The target is the phosphohistidine phosphatase SixA from Campylobacter.

Target sequence: MKQIYFIRHAKSEKDGKTDFDRDLSQKGKNDAKEAGKFLKKSKIKPDMIFASSAIRAAKTAKIIAGELNTKKLEFKEELYDITLDNFVNFIKKIDDKYKCVMIIAHNPTITEAAEYLSDSFITNLPTCGIFGVEFDINSFSDISEDSGEAIMFDYPKMH

Starting minibinder sequence: MTKEEKLNALWQEYKVVLKKAVEVLEKSEDEELREIGKKLKAFLEKKDATGKPRAPDKPGDQVFQIKLFKQIDEELYKELLDIYERVKEVKSE

The predicted pose of the binder on its target:
């Protein structure tokens, strides 16, 4: 049994030196803290948190990891501006010692991956939205289209 | 009818409501809503071709669509809420 929590980074500022460097807004920081508290209250204990190296995603992940009191966090440049196919391949290569992982990344691909791998339609994963999927598999290399069952959805209320 | 049979019937009603929503979304003046319509249409086509029938009772089915339908069409929103209430009633049996 494997679980993947797809998380879109929290709300960012519109401006930055580059798109990669756009930082979280104050609302985004608050929402990321709320997301972490929700995950903790839900007793979700990730074996690893993967995050895009883009500043907004990395900071979202750091805030969530802080609320979960975990240091199991890796930053992945390949999760920035990634295609659906490469996102799926990234998941297939996740170490099978992990049973529960979180992936903090970007739209549109985070939504596309969640839809591709699950039996649900999620019109759009909002900023700081959490979509949890459970797979009846022993290896991440065995994930496939529609192989997961949606087990959680949460996002900041009414913005 | 069994609980499973009732839920599968509600799934068919839910698909009809989603197909109506696709028509509304594809005609929207908002490009973002038109893109959502294209994605929803592709999802339905996939489910008709390769997906399994199942109850419209997963987290993504209810939370995402409630917000969307309230935005786009009041009558479809009411149809969607009715389906969700009936799903809740069947699951509580």
């Amino acid at each position: 049994m494997k679980q993947i929590y797809f998380i879109r980074h929290a709300k960012s500022e519109k401006d930055g030196k580059t798109d990669f460097d756009r930082d979280l807004s104050q609302k985004g920081k608050n929402d990321a803290k709320e997301a972490g508290k929700f995950l903790k209250k839900s007793k979700i204990k990730p074996d690893m948190i993967f995050a895009s190296s883009a500043i907004r995603a990395a900071k979202t992940a750091k805030i969530i990891a802080g609320e979960l009191n975990t240091k199991k966090l890796e930053f992945k440049e390949e999760l920035y501006d990634i295609t659906l196919d490469n996102f799926v391949n990234f998941i297939k290569k996740i170490d099978d010692k992990y049973k529960c992982v979180m992936i903090i990344a970007h739209n549109p691909t985070i939504t596309e991956a969640a839809e591709y791998l699950s039996d649900s339609f999620i019109t759009n994963l909002p900023t700081c939205g959490i979509f949890g999927v459970e797979f009846d598999i022993n290896s991440f290399s065995d994930i496939s289209e529609d192989s997961g069952e949606a087990i959680m959805f949460d996002y900041p209320k009414m913005h | 009818m069994t609980k499973e049979e009732k839920l599968n019937a509600l799934w068919q009603e839910y698909k009809v409501v989603l197909k109506k929503a696709v028509e509304v979304l594809e005609k929207s003046e908002d490009e973002e809503l038109r893109e959502i319509g294209k994605k929803l249409k592709a999802f339905l086509e996939k489910k008709d071709a390769t997906g399994k029938p199942r109850a419209p009772d997963k987290p993504g089915d209810q939370v995402f669509q409630i917000k969307l339908f309230k935005q786009i069409d009041e009558e479809l929103y009411k149809e969607l809420l009715d389906i969700y209430e009936r799903v809740k009633e069947v699951k509580s049996e």

Nothing here was measured in an experiment; structures and binding effects alike are computed predictions.

Trial 1. What happens when the starting binder, our first reference, takes glutamine in place of Lys47 and tyrosine in place of Phe64?

Result: The modelled interaction gets stronger, and both substitutions enter the reference. In helix 2, Lys47 rested against target Asp119, whereas Gln47 has no steady partner. In helix 3, Phe64 grazed target Phe121, Ile122 and Thr123, and Tyr64 grazes only the latter two. These contacts do not explain the gain, and neither substitution can be credited alone.

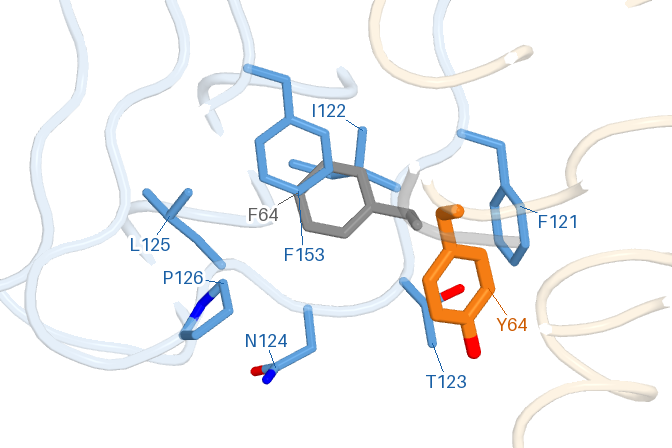
Tyrosine in place of Phe64 near target Phe121, Ile122 and Thr123, with the old side chain gray, the new one orange and target residues blue. The close-ups each come from a single predicted structure, whose polar contacts are dashed; some don't hold up in repeat predictions, and the text doesn't count them.

Trial 2. How does the binder fare with histidine in place of Arg54, in the loop between helices 2 and 3?

Result: The modelled interaction becomes much weaker, so the reference stays. Arg54 formed a salt bridge with target Asp119 and a hydrogen bond to its backbone, while the histidine variant cannot be placed reliably on the target. Histidine is shorter and mostly uncharged, so it probably cannot reproduce that grip.

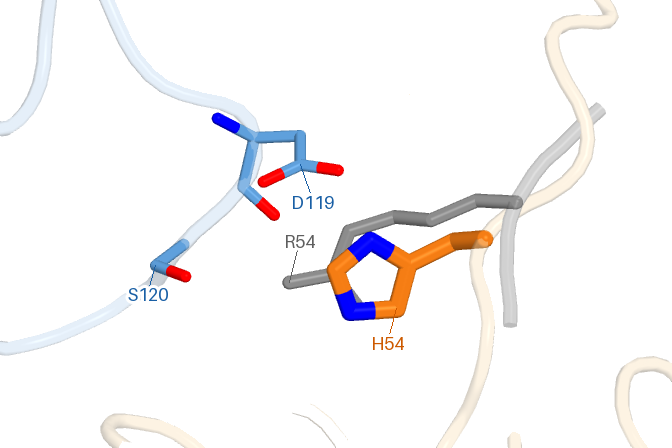
Histidine in place of Arg54, beside target Asp119 and Ser120.

Trial 3. What about glutamine in place of Arg54?

Result: Again the modelled interaction is far weaker, with no dependable pose, and Arg54 stays. Glutamine can donate hydrogen bonds but has neither arginine's charge nor its reach, which suggests that polarity alone is not enough opposite target Asp119.

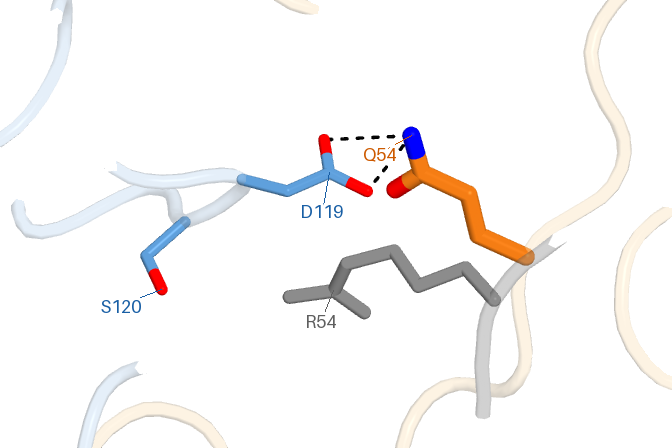
Glutamine in place of Arg54, beside target Asp119 and Ser120.

Trial 4. What does lysine in place of Gln71 do in the binder's helix 3?

Result: The modelled interaction is about the same, and the reference keeps Gln71. Neither side chain makes lasting contact with the target, so the added charge presumably has little to act on.

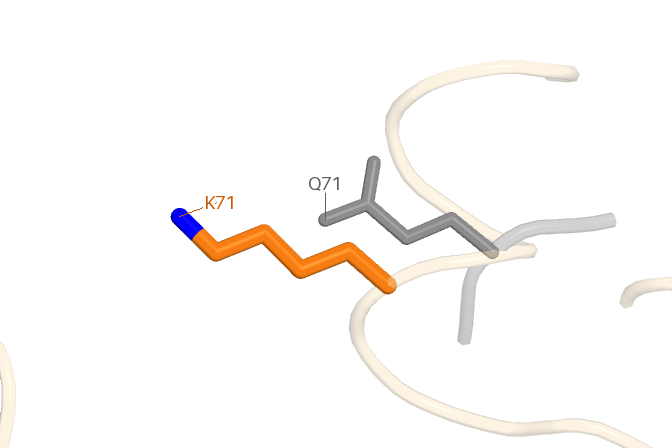
Lysine in place of Gln71, with no target residue close enough to draw.

Trial 5. What follows from glutamate in place of Asp61, also in helix 3?

Result: This strengthens the modelled interaction, and Glu61 joins the reference. Asp61 had no steady target contact, but Glu61 lies against target Phe121 and hydrogen-bonds to its backbone. The extra methylene may make that position easier to reach while preserving the charge.

Elsewhere, binder Gln47 gains a hydrogen bond to target Asp119, and binder Lys58 bonds to the backbones of target Ser118 and Asp119 while losing its salt bridge to target Glu149. Binder Phe43 and Pro59 lose contact with target Ser120 and Phe153, respectively. The benefit may therefore come partly from this wider rearrangement.

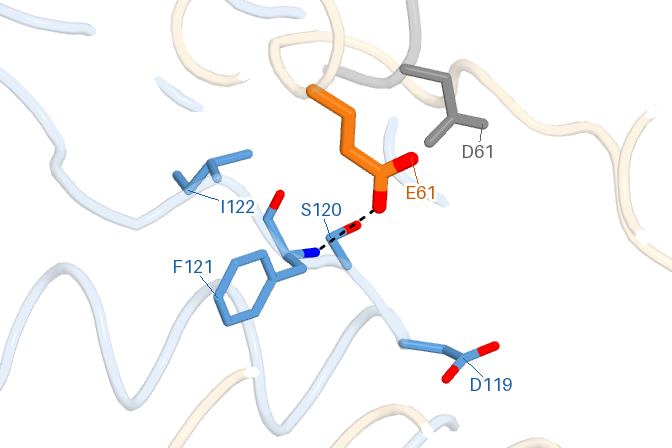
Glutamate in place of Asp61, near target Asp119, Ser120, Phe121 and Ile122.

Trial 6. With Glu61 present, how does the binder respond to histidine in place of Arg54?

Result: The modelled interaction weakens sharply, and the reference is unchanged. Arg54 still held target Asp119 by both side chain and backbone, and without it no trustworthy pose emerges. The newer hydrogen bonds nearby apparently cannot compensate.

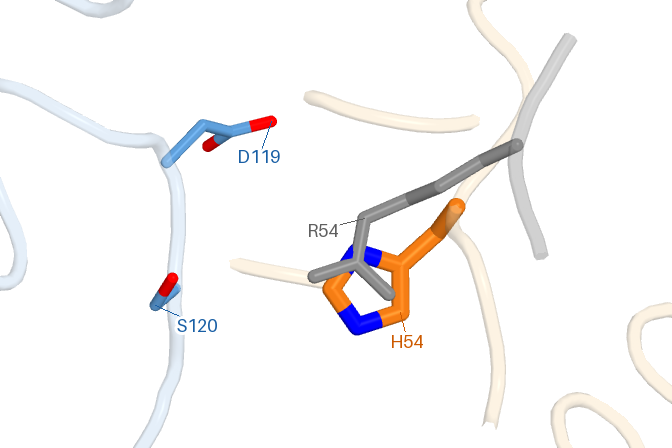
Histidine in place of Arg54, with target Asp119 and Ser120.

Trial 7. What if helix 3 carries aspartate in place of Glu61 together with leucine in place of Gln65?

Result: The pair gives a weaker modelled interaction and is not kept. Asp61 retains the hydrogen bond to the backbone of target Phe121 but no longer packs against that residue. Leu65 settles against Phe121, which Gln65 only brushed. Meanwhile, binder Lys39 leaves Phe121, and binder Lys58 loses a salt bridge to target Asp119. Trial 5 makes the return to aspartate a plausible cause, but leucine's own effect is not isolated.

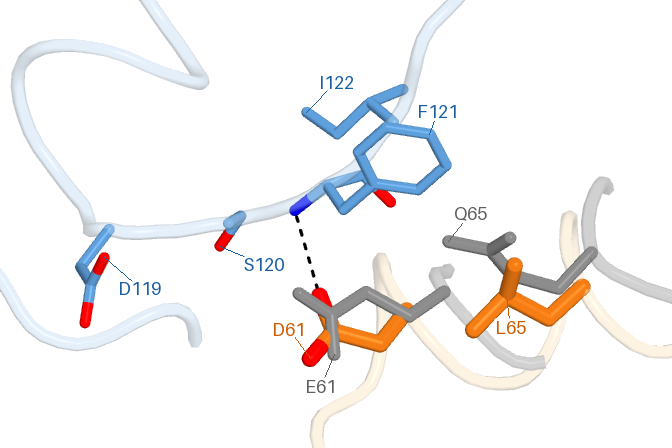
Aspartate in place of Glu61 and leucine in place of Gln65, near target Asp119 through Ile122.

Trial 8. How does histidine in place of Tyr64 compare?

Result: There is little change in the modelled interaction, so Tyr64 remains. The tyrosine leaned on target Thr123, while histidine touches target Phe121, Ile122 and Thr123 and hydrogen-bonds to Thr123. Added contacts need not bring a net gain, perhaps because burying a polar ring means giving up its bonds to water.

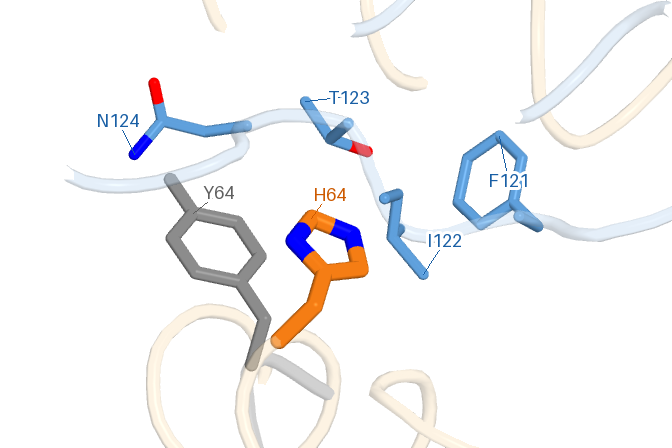
Histidine in place of Tyr64, near target Phe121, Ile122, Thr123 and Asn124.

Trial 9. What comes of valine in place of Leu40, in helix 2, combined with glutamate in place of Pro59, in the loop?

Result: The modelled interaction is much weaker, and neither substitution is kept. Leu40 packed against target Phe121, and Pro59 against the target strand at Ala150, Ile151 and Met152. The variant's pose is uncertain. Valine may fall short of the ring, and glutamate may put a charge on a nonpolar surface, but the two effects cannot be separated.

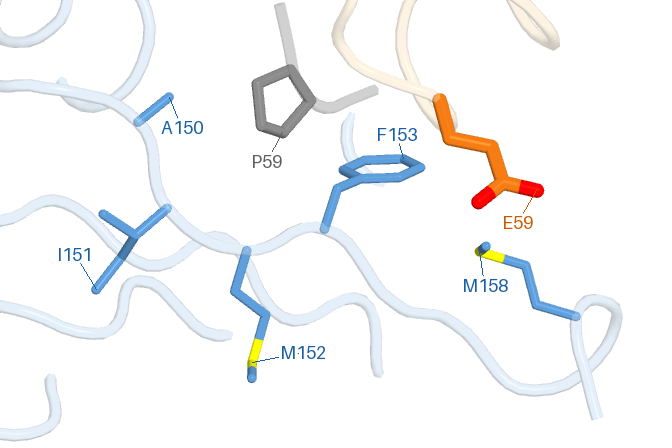
Glutamate in place of Pro59, laid onto the earlier design's pose near target Ala150, Ile151 and Met152.

Trial 10. What is the effect of valine in place of Arg54?

Result: A far weaker modelled interaction leaves the reference as it was. No reliable pose is found, and valine's short hydrocarbon side chain offers nothing to replace the salt bridge with target Asp119. As with histidine and glutamine, the likely problem is the loss of a long, positive side chain.

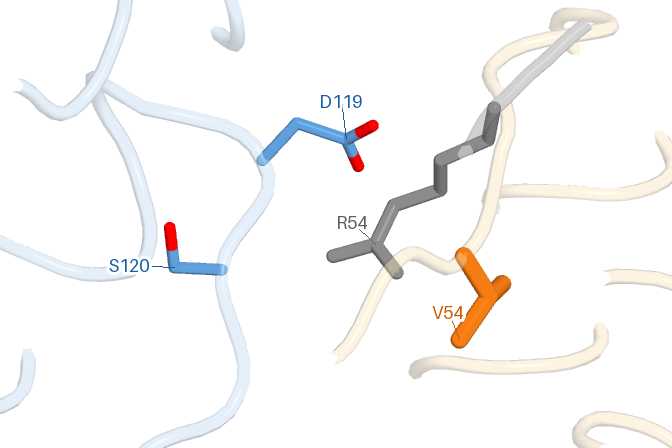
Valine in place of Arg54, laid onto the earlier design's pose beside target Asp119 and Ser120.

Trial 11. How does isoleucine in place of Val63, in helix 3, play out?

Result: The modelled interaction gets weaker, and Val63 is retained. Valine touched target Tyr155, and the larger isoleucine also reaches target Met158. However, binder Pro59 loses target Met152, and binder Tyr64 trades target Thr123 for Ile122 and Asn124, bonding to the latter's backbone. The extra bulk may nudge neighbouring residues into a poorer fit.

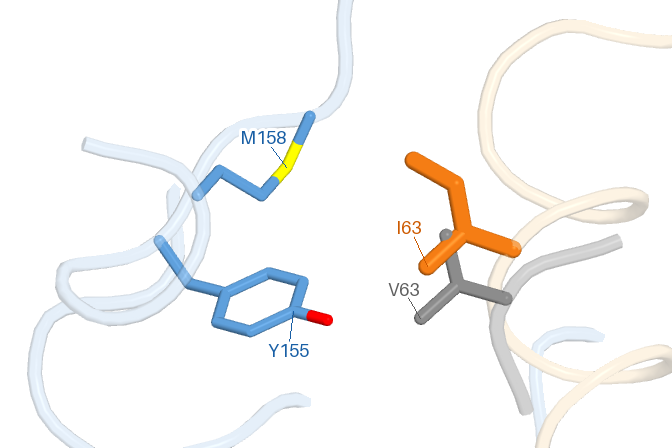
Isoleucine in place of Val63, near target Tyr155 and Met158.

Trial 12. What happens when the charge is reversed, with lysine in place of Glu61?

Result: The reversal weakens the modelled interaction, so Glu61 stays. Where glutamate engaged target Phe121, lysine lies against target Asp119 and Ser120, forming a salt bridge and a backbone hydrogen bond with Asp119.

The pose also shifts. Binder Arg54 gains a salt bridge to target Asp146, and binder Tyr64 meets target Phe131 and Phe153. However, Arg54 and binder Lys58 lose their bonds to the Asp119 backbone, and binder Pro59 leaves target Ala150. The new lysine seems to compete for a site the binder's loop already occupies.

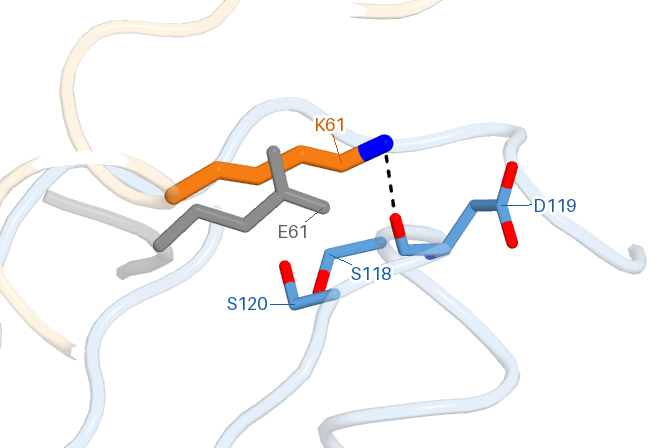
Lysine in place of Glu61 near target Ser118, Asp119 and Ser120, with the old binder laid onto the new pose.

Trial 13. What does methionine in place of Gln65 do?

Result: The modelled interaction becomes much stronger, and Met65 enters the reference. Glutamine only skimmed target Phe121, whereas methionine packs against it. A flexible, nonpolar, sulfur-containing chain probably suits the aromatic ring better than an amide does. Leucine also reached Phe121 in trial 7, but its accompanying substitution prevents a clean comparison.

Binder Tyr64 now packs against target Phe121 and Ile122 too. Binder Lys58 rests on target Asp119 but loses its salt bridge and backbone hydrogen bond there, and binder Lys46 loses its salt bridge to target Asp146. The improved packing appears to outweigh these polar losses.

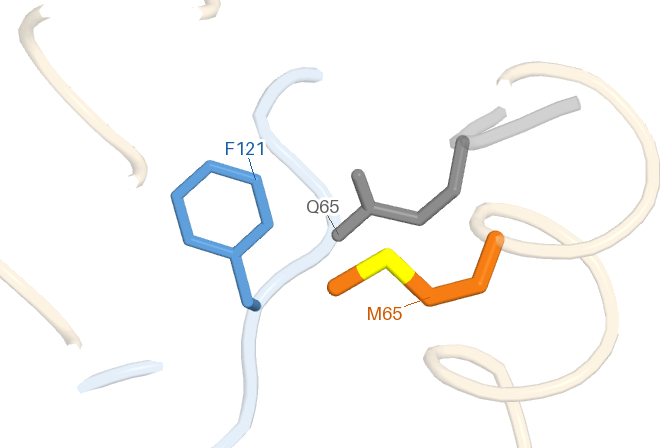
Methionine in place of Gln65, beside target Phe121.

Trial 14. How does the binder fare with leucine in place of Tyr14, in helix 1?

Result: The modelled interaction turns far weaker, and the reference keeps Tyr14. Neither residue touches the target steadily. Binder Val63 loses target Phe153, and binder Lys58 regains a bond to the backbone of target Asp119, which hardly explains so large an effect. Tyr14 may help support the binder's fold.

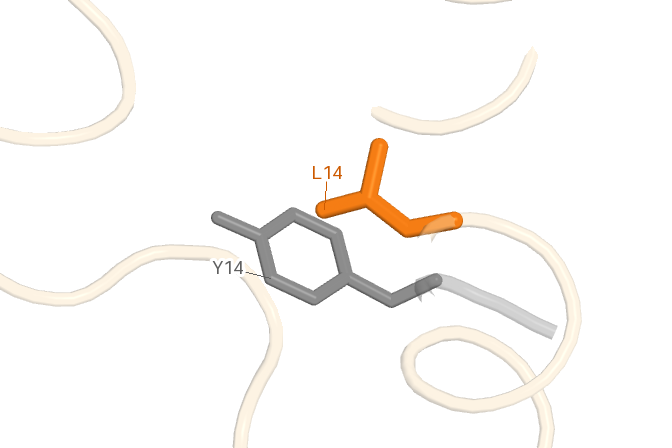
Leucine in place of Tyr14, with no target residue near enough to show.

Trial 15. What about isoleucine in place of Pro59?

Result: The modelled interaction is weaker, so Pro59 stays. Both residues sit against target Ala150, Ile151 and Met152, so the contacts do not account for the difference. Proline restricts the backbone and may hold the binder's loop in a shape that fits this strand.

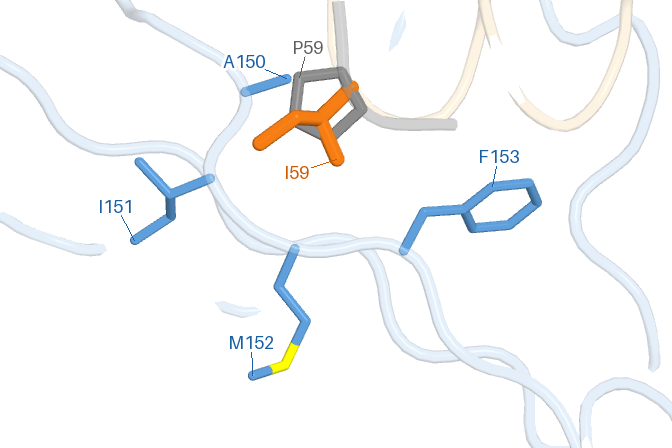
Isoleucine in place of Pro59, near target Ala150, Ile151, Met152 and Phe153.

Trial 16. What follows from asparagine in place of Lys58, its neighbour in the loop?

Result: This greatly weakens the modelled interaction, and Lys58 remains. Lysine bonded to the backbone of target Ser118 and lay along target Asp119, while the shorter asparagine bonds to target Ser120 instead. Binder Tyr64 loses its hydrogen bond to target Thr123, although binder Lys46 recovers its salt bridge to target Asp146. Lysine's length and charge probably suit this acidic neighbourhood better.

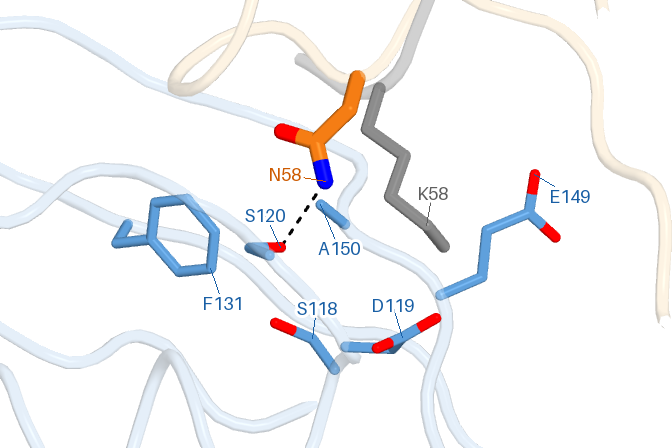
Asparagine in place of Lys58, near target Ser118, Asp119 and Ser120.

Trial 17. What happens with histidine in place of Arg54 and phenylalanine in place of Met65?

Result: The modelled interaction gets much weaker, and the reference stands. Arg54 gripped target Asp119 and Met65 lay against target Phe121, but the variant has no convincing pose. Histidine alone had a similar effect in trials 2 and 6, so this says little about phenylalanine at position 65.

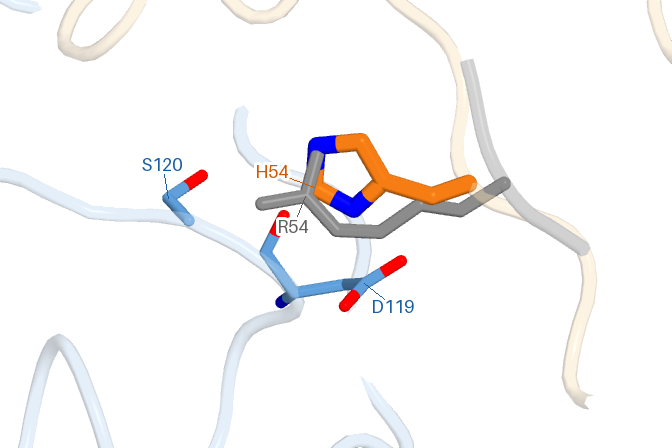
Histidine in place of Arg54, next to target Asp119 and Ser120.

The best design overall comes from trial 13, with a confidently predicted interface and a much stronger modelled interaction than the start. It carries glutamine in place of Lys47, glutamate in place of Asp61, tyrosine in place of Phe64 and methionine in place of Gln65.

Final sequence: MTKEEKLNALWQEYKVVLKKAVEVLEKSEDEELREIGKKLKAFLEKQDATGKPRAPDKPGEQVYMIKLFKQIDEELYKELLDIYERVKEVKSE

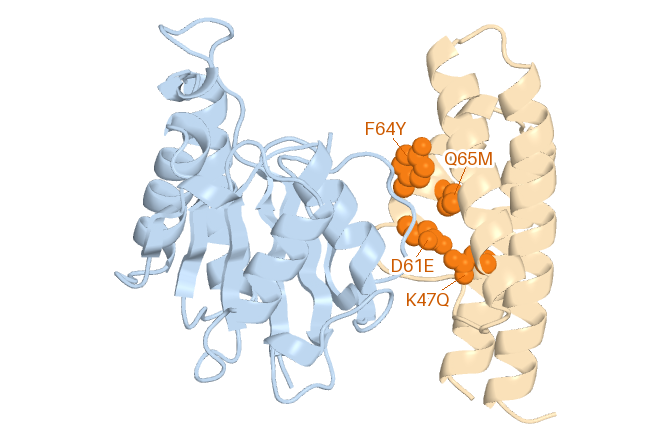
The whole final complex, with the target pale blue, the binder pale orange and the side chains that differ from the start as orange spheres.

The predictions favor a binder that surrounds target Phe121, here with Lys39, Leu40, Phe43, Glu61, Tyr64 and Met65. The clearest gains come from flexible, nonpolar methionine at position 65 and from glutamate at 61, which also bonds to the target backbone. Position 64 accepts tyrosine or histidine about equally.

Opposite target Ser118 and Asp119, they favor long, positive side chains, with arginine at binder position 54 and lysine at 58. Along the target strand from Ala150 to Phe153, they favor the compact, nonpolar Pro59 and Val63. Binder Gln47, Lys46 and Lys52 add polar links to target Asp119, Glu145 and Asp146, respectively, though their individual worth is untested.

The predictions argue against shorter, neutral residues at binder positions 54 and 58, lysine at 61 and isoleucine at 59 or 63. They also favor keeping binder Tyr14, even though it has no steady contact with the target.